Binder variants against single-stranded DNA-binding protein

The target is single-stranded DNA-binding protein: MNETTVCVVGNVATQPVFRETATGPSARFRLAVTQRYWDREKNAWTDGHTNFFTVWANRALATNVQASVSVGEPLVVRGRLKVRSELRDGQSWTGADIEATAIGHDLARGTAAFRRAHKGETPSETPARPEPNWETGPTTQAAETAEQQQQQQQQQQQQQEPALVT

The starting minibinder is: SYDFRAAVEEARGMLRRAIRQVERGEVNAEDFQEAAFMFRMLARKAPSPEERELFLRGARVMLAALREAKERGDYRRALRLLRRYLREL

Folding the sequences together gives this model.
Amino acid sequence: MNETTVCVVGNVATQPVFRETATGPSARFRLAVTQRYWDREKNAWTDGHTNFFTVWANRALATNVQASVSVGEPLVVRGRLKVRSELRDGQSWTGADIEATAIGHDLARGTAAFRRAHKGETPSETPARPEPNWETGPTTQAAETAEQQQQQQQQQQQQQEPALVT
Amino acid sequence: SYDFRAAVEEARGMLRRAIRQVERGEVNAEDFQEAAFMFRMLARKAPSPEERELFLRGARVMLAALREAKERGDYRRALRLLRRYLREL
């Protein structure tokens, strides 16, 4: 009932970890959210502190995260915030978790290729009938521009090779 | 206003936390990756080429130490990499 719903914008900081669990697929990753503020001395917007959130995704969202999300990518995440405190190795630690309900690429920062997830609720896709005109109201476009058959998104394990350290 | 030195101190804290994890044999890969991300952000904002390279090396050290500990089981080498970098930072 008294859940804290948040919408955050940031960059993927860790490679998503995917697991099959007893309750279904699960994925988690860290999201870096950097604050911006107006610096009066510079008369300019300046980057500030970076907060890290642990983002959890479950079920179909987890599978789609594994297929779609890599380190560095800009995301919009909507979900329920939980702040927790733990003792880790005798020290107090505070973490911020988001149980995600929606995740998308932040198109203010770049492009993304959409691919419809299989099954589930795909409506009947119909025989090869051209789709009629979709314009019926000022905002109907938002609902249906998603079936662009573009290039397939290949999941990539974002793996940085540790070149060398001395 | 936010300043660059505070961000460096935060990254130093992340590095120290990673060292403690290796010392205990309880390495959390996400903490290492997060620290590497932070060092890459510092490199982009670094005021000089020398500091940029220092921070890029920090990111590489975090990932190399993670590989040594998690993939090769070589905690001594992971500690050596992290501690050497901490002295340079």

All structures here are models, and the effects on binding are predicted from those models rather than measured.

The first step, S1G at the binder's N terminus, leaves the modelled interaction about as strong as before. Serine only grazes target Y37, and glycine finds no lasting partner. The binder shifts and its Y2 comes away from target H49, at no apparent cost. The starting design remains the running best.

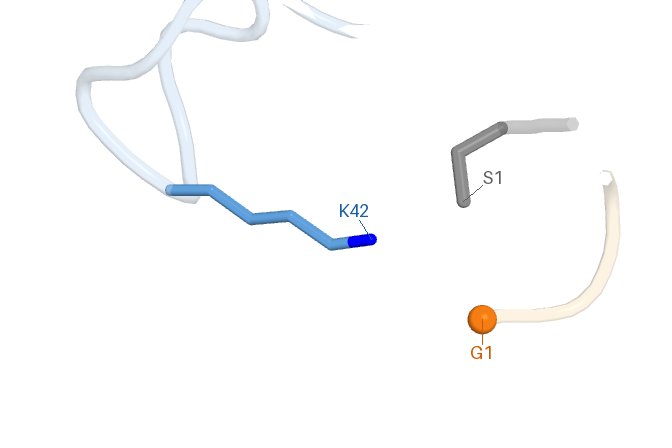
S1G near target K42, with the old binder laid onto the new pose and the old side chain in gray, the new residue in orange and the target in blue. Each close-up shows one of several predicted models, with close polar atoms joined by dashes; the discussion ignores those that don't recur across predictions.

S1V, at the same position, is also neutral in the calculation and is not kept. Valine makes no steady contact, and in the shifted pose binder Y2 trades target H49 for D47. Since neither removing the side chain nor branching it matters, this terminus probably contributes little.

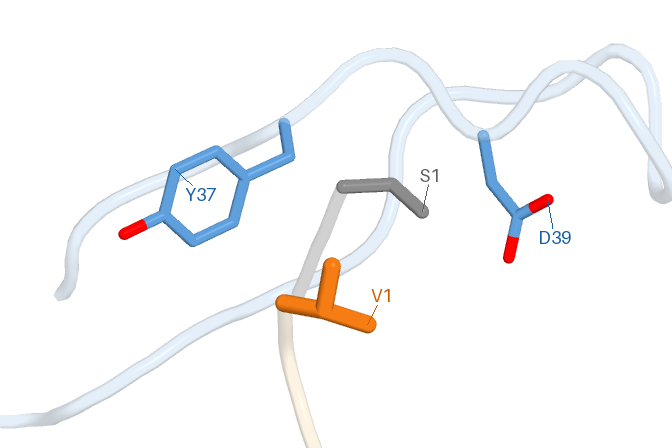
S1V, with target Y37 and D39.

Q33L, in the binder's second helix, is predicted to be severely damaging. Glutamine lies against target T14 and hydrogen bonds to the backbone of Q15, in a target loop. With leucine the binder cannot be placed reliably. Leucine has comparable bulk but no polar tip, so the missing hydrogen bond is a likely cause.

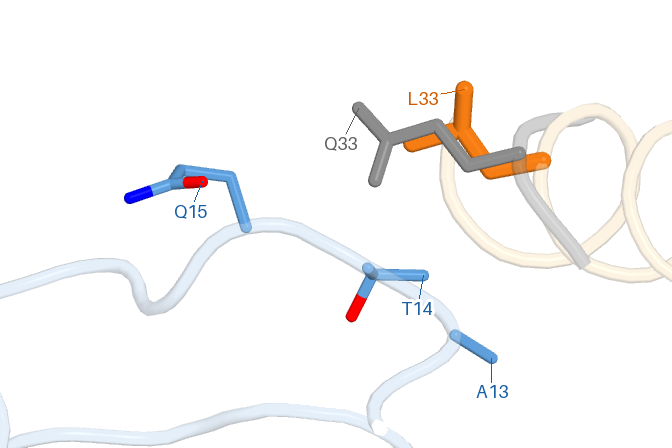
Q33L beside target A13, T14 and Q15.

The next step combines D31S and M41I, both in helix 2, and the modelled interaction gets weaker. Binder D31 forms a salt bridge with target R30, whereas M41 only brushes target T34 and T50. The variant has no trustworthy pose. Losing the charge is a plausible explanation, but this step cannot separate the two replacements.

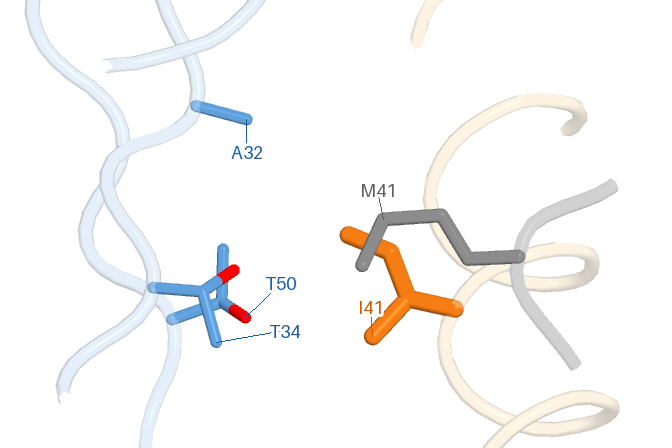
M41I, with target A32, T34 and T50.

K45A, farther along helix 2, is strongly disfavored by the calculation. The lysine rests against target D47 and pairs with its charge. Alanine is probably too short for the packing and cannot make the salt bridge, and the binder's placement becomes uncertain. Either loss could be responsible.

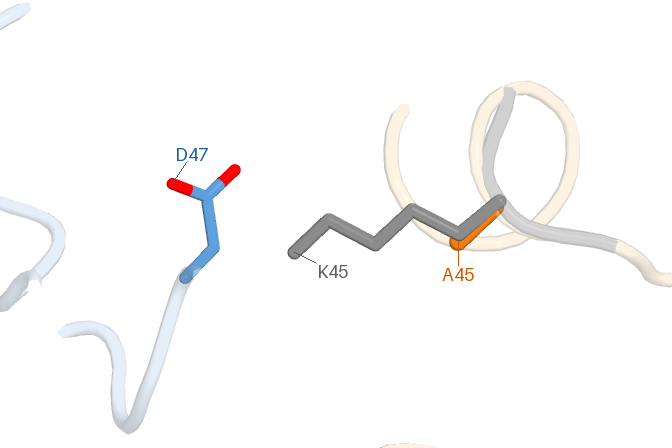
K45A and target D47, with the variant laid onto the earlier design's pose.

With N28D in the loop before helix 2 and L81N in helix 4, the modelled interaction gets stronger. Asparagine hardly reaches target R30, but the similarly shaped aspartate forms a salt bridge with it. The pose adjusts, bringing binder E30 against the same arginine and taking binder Y2 off target H49. Position 81 has no steady target contact before or after, which makes the new charge the likelier cause, though the pair alone does not prove it. Both replacements go forward in the new running best.

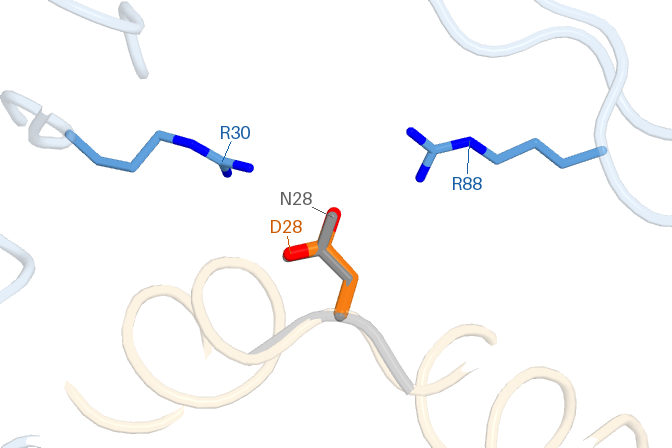
N28D with target R30 and R88, the old binder laid onto the new pose.

Q21I in helix 1, together with E30V in helix 2, makes the modelled interaction much weaker. Binder Q21 has no regular partner on the target, while E30 lies against target R28 and R30 and forms salt bridges with both. No dependable pose emerges for the variant. Suspicion falls on the valine, which offers two arginines no countercharge, although Q21I may contribute.

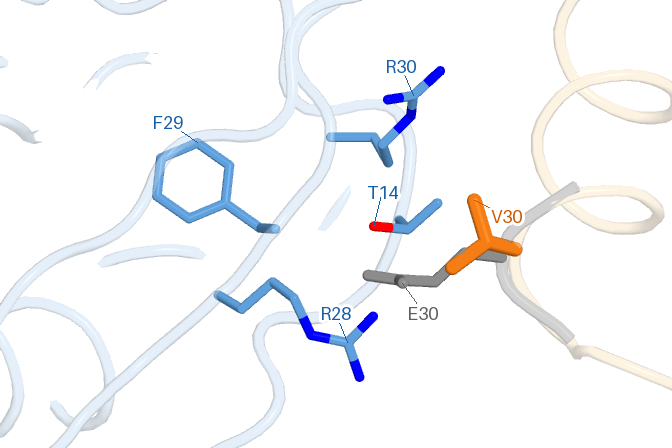
E30V among target T14, R28, F29 and R30.

E30Q on its own is heavily disfavored by the calculation. Glutamine keeps the length of glutamate and can still hydrogen bond, yet the binder no longer settles convincingly on the target. So conservative a replacement suggests that the negative charge itself is what suits target R28 and R30.

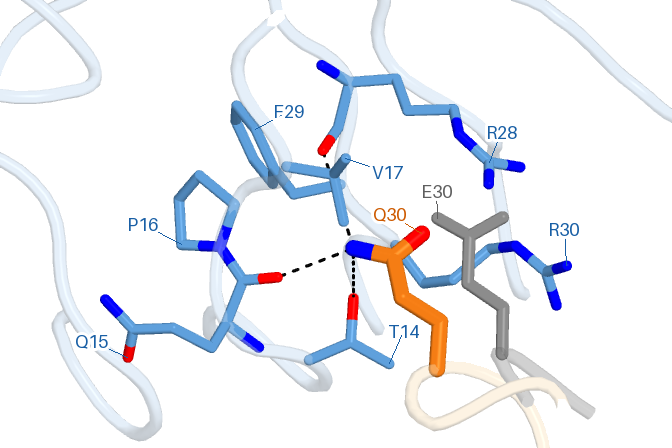
E30Q, with target T14 to V17 and R28 to R30.

R17Y, in helix 1, is predicted to be damaging. The binder's arginine lies against target W93; tyrosine instead hydrogen bonds to target R88, and the salt bridge from binder D28 to target R30 disappears. The new hydrogen bond apparently does not repay those losses, and the running best keeps its arginine.

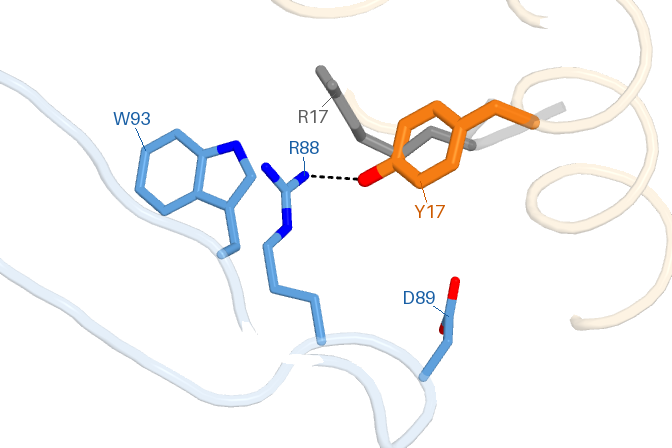
R17Y near target R88, D89 and W93.

The calculation strongly disfavors D31A combined with F37W, both in helix 2. In the running best, D31 pairs with target R30, and F37 sits on a nonpolar patch formed by target A13, A32 and F52. Alanine removes the charge and tryptophan may be too large for the patch, but without a reliable pose or separate variants the blame cannot be assigned.

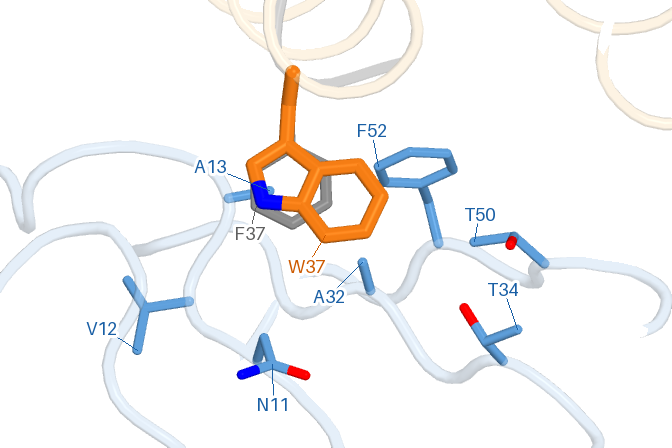
F37W, with target residues including A13, A32 and F52.

N81L restores the original residue in helix 4 and is predicted to be tolerated, with no clear gain. Neither side chain holds on to the target. Elsewhere, binder E30 picks up target T14, and binder K45 loses its salt bridge to target D47. This variant differs from the start only by N28D, so the earlier gain can now be credited to that aspartate. The running best stays as it is, with N81.

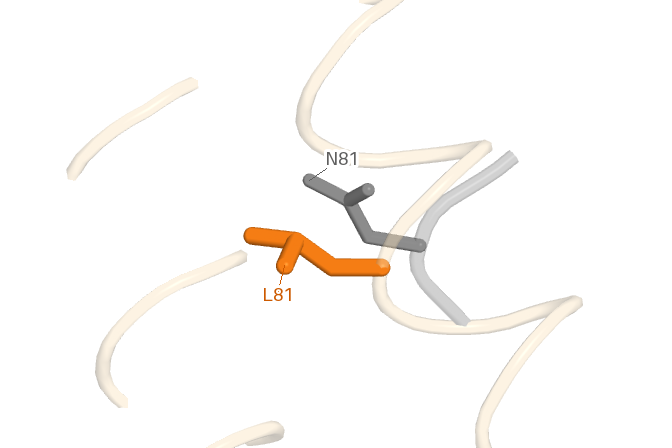
N81L, with no target residue close enough to be drawn.

With Q33S, the modelled interaction gets far weaker. Serine is polar, but probably too short to cover target T14 and reach the Q15 backbone as glutamine does, and the binder's position is left in doubt. Taken with the leucine result, this suggests that the site needs both reach and a hydrogen-bonding tip.

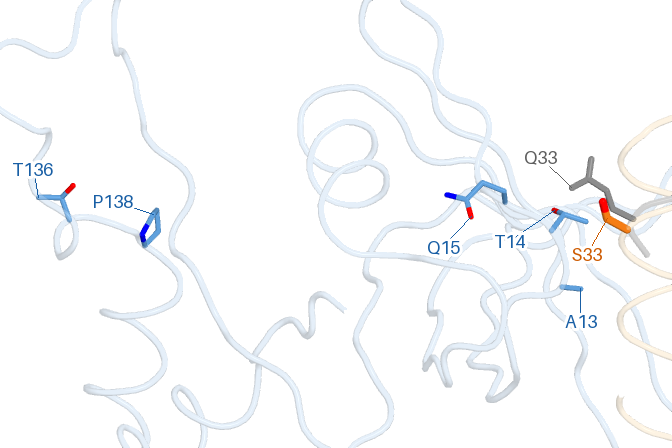
Q33S, with target A13, T14, Q15, T136 and P138.

F37D is disfavored by the calculation. The ring's contacts with target A13, A32 and F52 are gone, and the binder adopts a different pose, in which the aspartate meets target T14 and hydrogen bonds to the backbone of Q15. A carboxylate is presumably a poor match for the nonpolar patch, and its new polar contact does not seem to compensate.

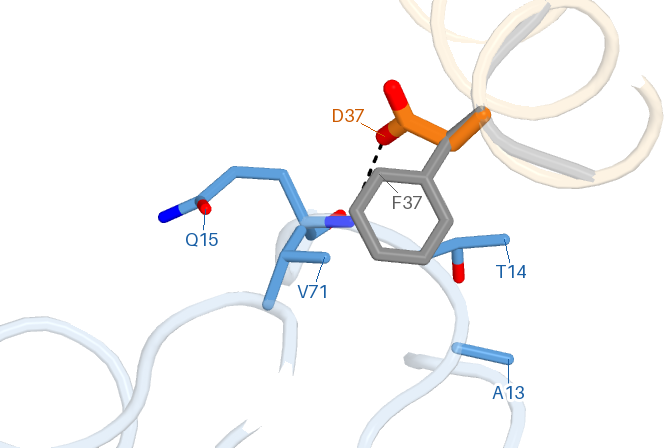
F37D with target A13, T14, Q15 and V71, the old binder laid onto the new pose.

M41Y is predicted to be very damaging. Methionine makes only glancing contact with target T34 and T50, and the tyrosine variant cannot be positioned with confidence. So little contact is at stake that its loss hardly explains the result; a rigid aromatic ring may simply not fit between the helix and the target.

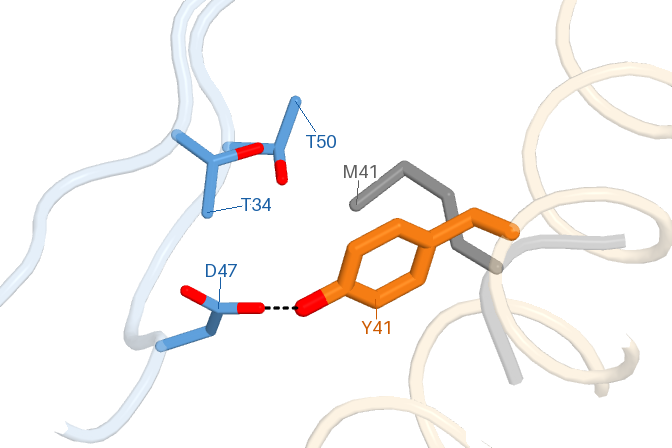
M41Y near target T34, D47 and T50.

E30W greatly weakens the modelled interaction. A bulky neutral ring takes the place of the carboxylate that pairs with target R28 and R30, and no credible pose results. Tryptophan can stack with arginine, but here it fares as poorly as valine and glutamine, again pointing to a need for charge.

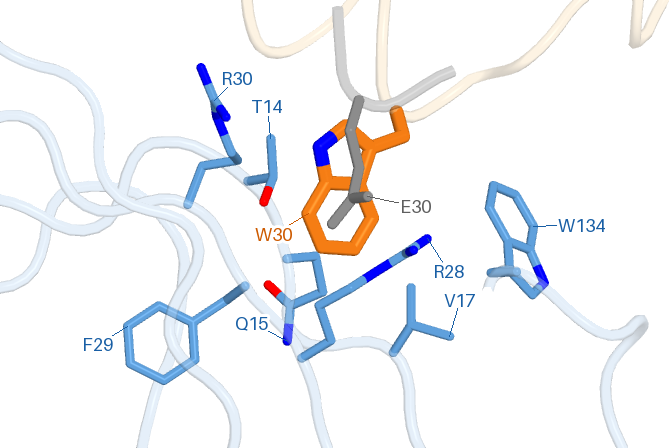
E30W, with target residues including T14, R28, R30 and W134.

Q33E is predicted to be tolerated, scoring about level with the running best. Glutamate preserves both the packing against target T14 and a hydrogen bond to the Q15 backbone. Unlike binder position 30, this site seems to accept either amide or acid, provided the length is kept. The running best retains Q33.

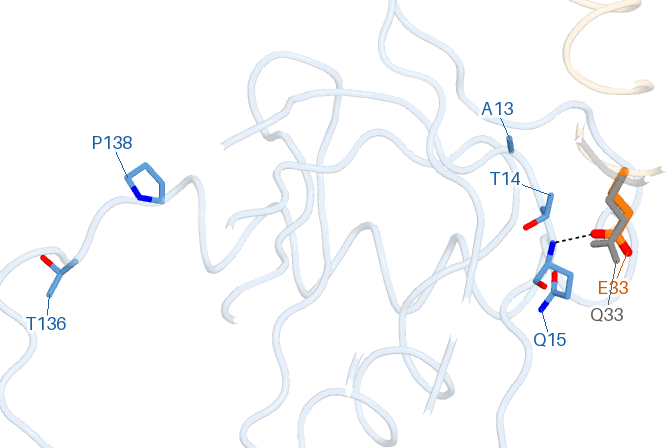
Q33E, with target A13, T14, Q15, T136 and P138.

M41I, this time alone, is favored by the calculation and joins the running best. Where methionine skims target T34 and T50, isoleucine packs against T50, and its compact, branched shape probably fits this strand better than a flexible chain or a large ring. The pose shifts and binder K45 loses its salt bridge to target D47, so that charge pair appears dispensable. The result also implicates D31S in the earlier double replacement, although that step was made on a different background.

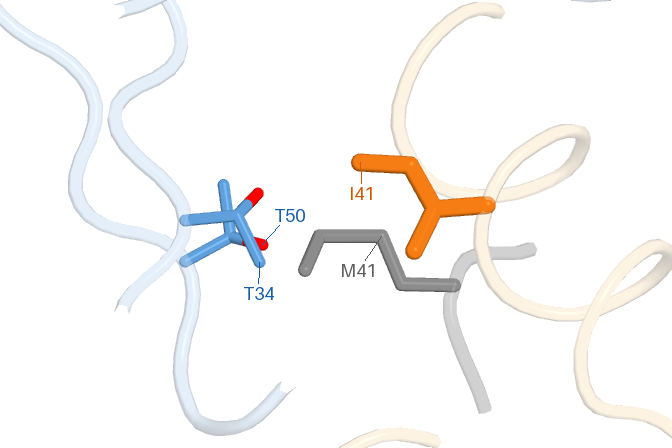
M41I beside target T34 and T50.

With A7E, in helix 1, the modelled interaction gets much stronger. Alanine has no stable contact with the target. The longer glutamate lies against target H49, hydrogen bonds to it, and also hydrogen bonds to the backbone of T50. The binder shifts and its F37 leaves target F52, but the added attachment for helix 1 appears to outweigh that easily. The replacement is kept.

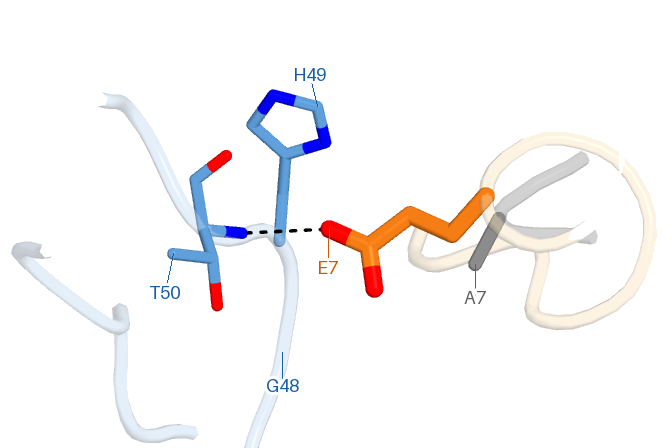
A7E, with target G48, H49 and T50.

The best design overall carries A7E, N28D, M41I and L81N, and the calculation favors it by a wide margin over the start. Its sequence is: SYDFRAEVEEARGMLRRAIRQVERGEVDAEDFQEAAFMFRILARKAPSPEERELFLRGARVMLAALREAKERGDYRRALRNLRRYLREL

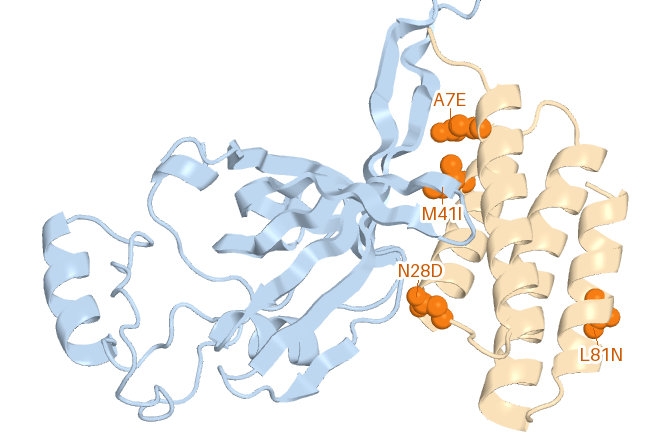
The whole final complex, with the target in pale blue, the binder in pale orange and the side chains that differ from the start as orange spheres.

The predictions favor a binder that lays helix 2 on the target's strands, with nonpolar side chains at the center. Binder F37 covers target N11, V12, A13 and A32, binder M14 and M38 meet target F52, and a compact, branched residue at 41 sits on target T50. Polar side chains with enough reach for the target's backbone are favored on either side: glutamate at 7 for target H49 and T50, and glutamine or glutamate at 33 for target T14 and Q15.

Opposite target R28 and R30, the predictions favor acids. Binder E30 has the clearest support, with D31 and E34 pairing alongside it. Aspartate at 28 also helps, although its salt bridge is not among the final model's contacts. At the edges, binder R17 against target W93 and K45 against target D47 are worth keeping, perhaps more for their long side chains than for their charge; in the final model K45 still packs there and hydrogen bonds to the backbone of target G48. Binder Y2 lies on target Y37, G48 and H49, and binder R20 and R24 pair with target D89, but these positions, like 14, 34 and 38, are untested.

The calculation argues against neutralizing binder position 30, making 33 short or nonpolar, putting an acid at 37, placing tyrosine at 17 or 41, and cutting 45 back to alanine. Removing the acid at 31 and enlarging 37 also look unfavorable, though both are seen only in combined replacements. Positions 1 and 81 make little predicted difference with the residues tried.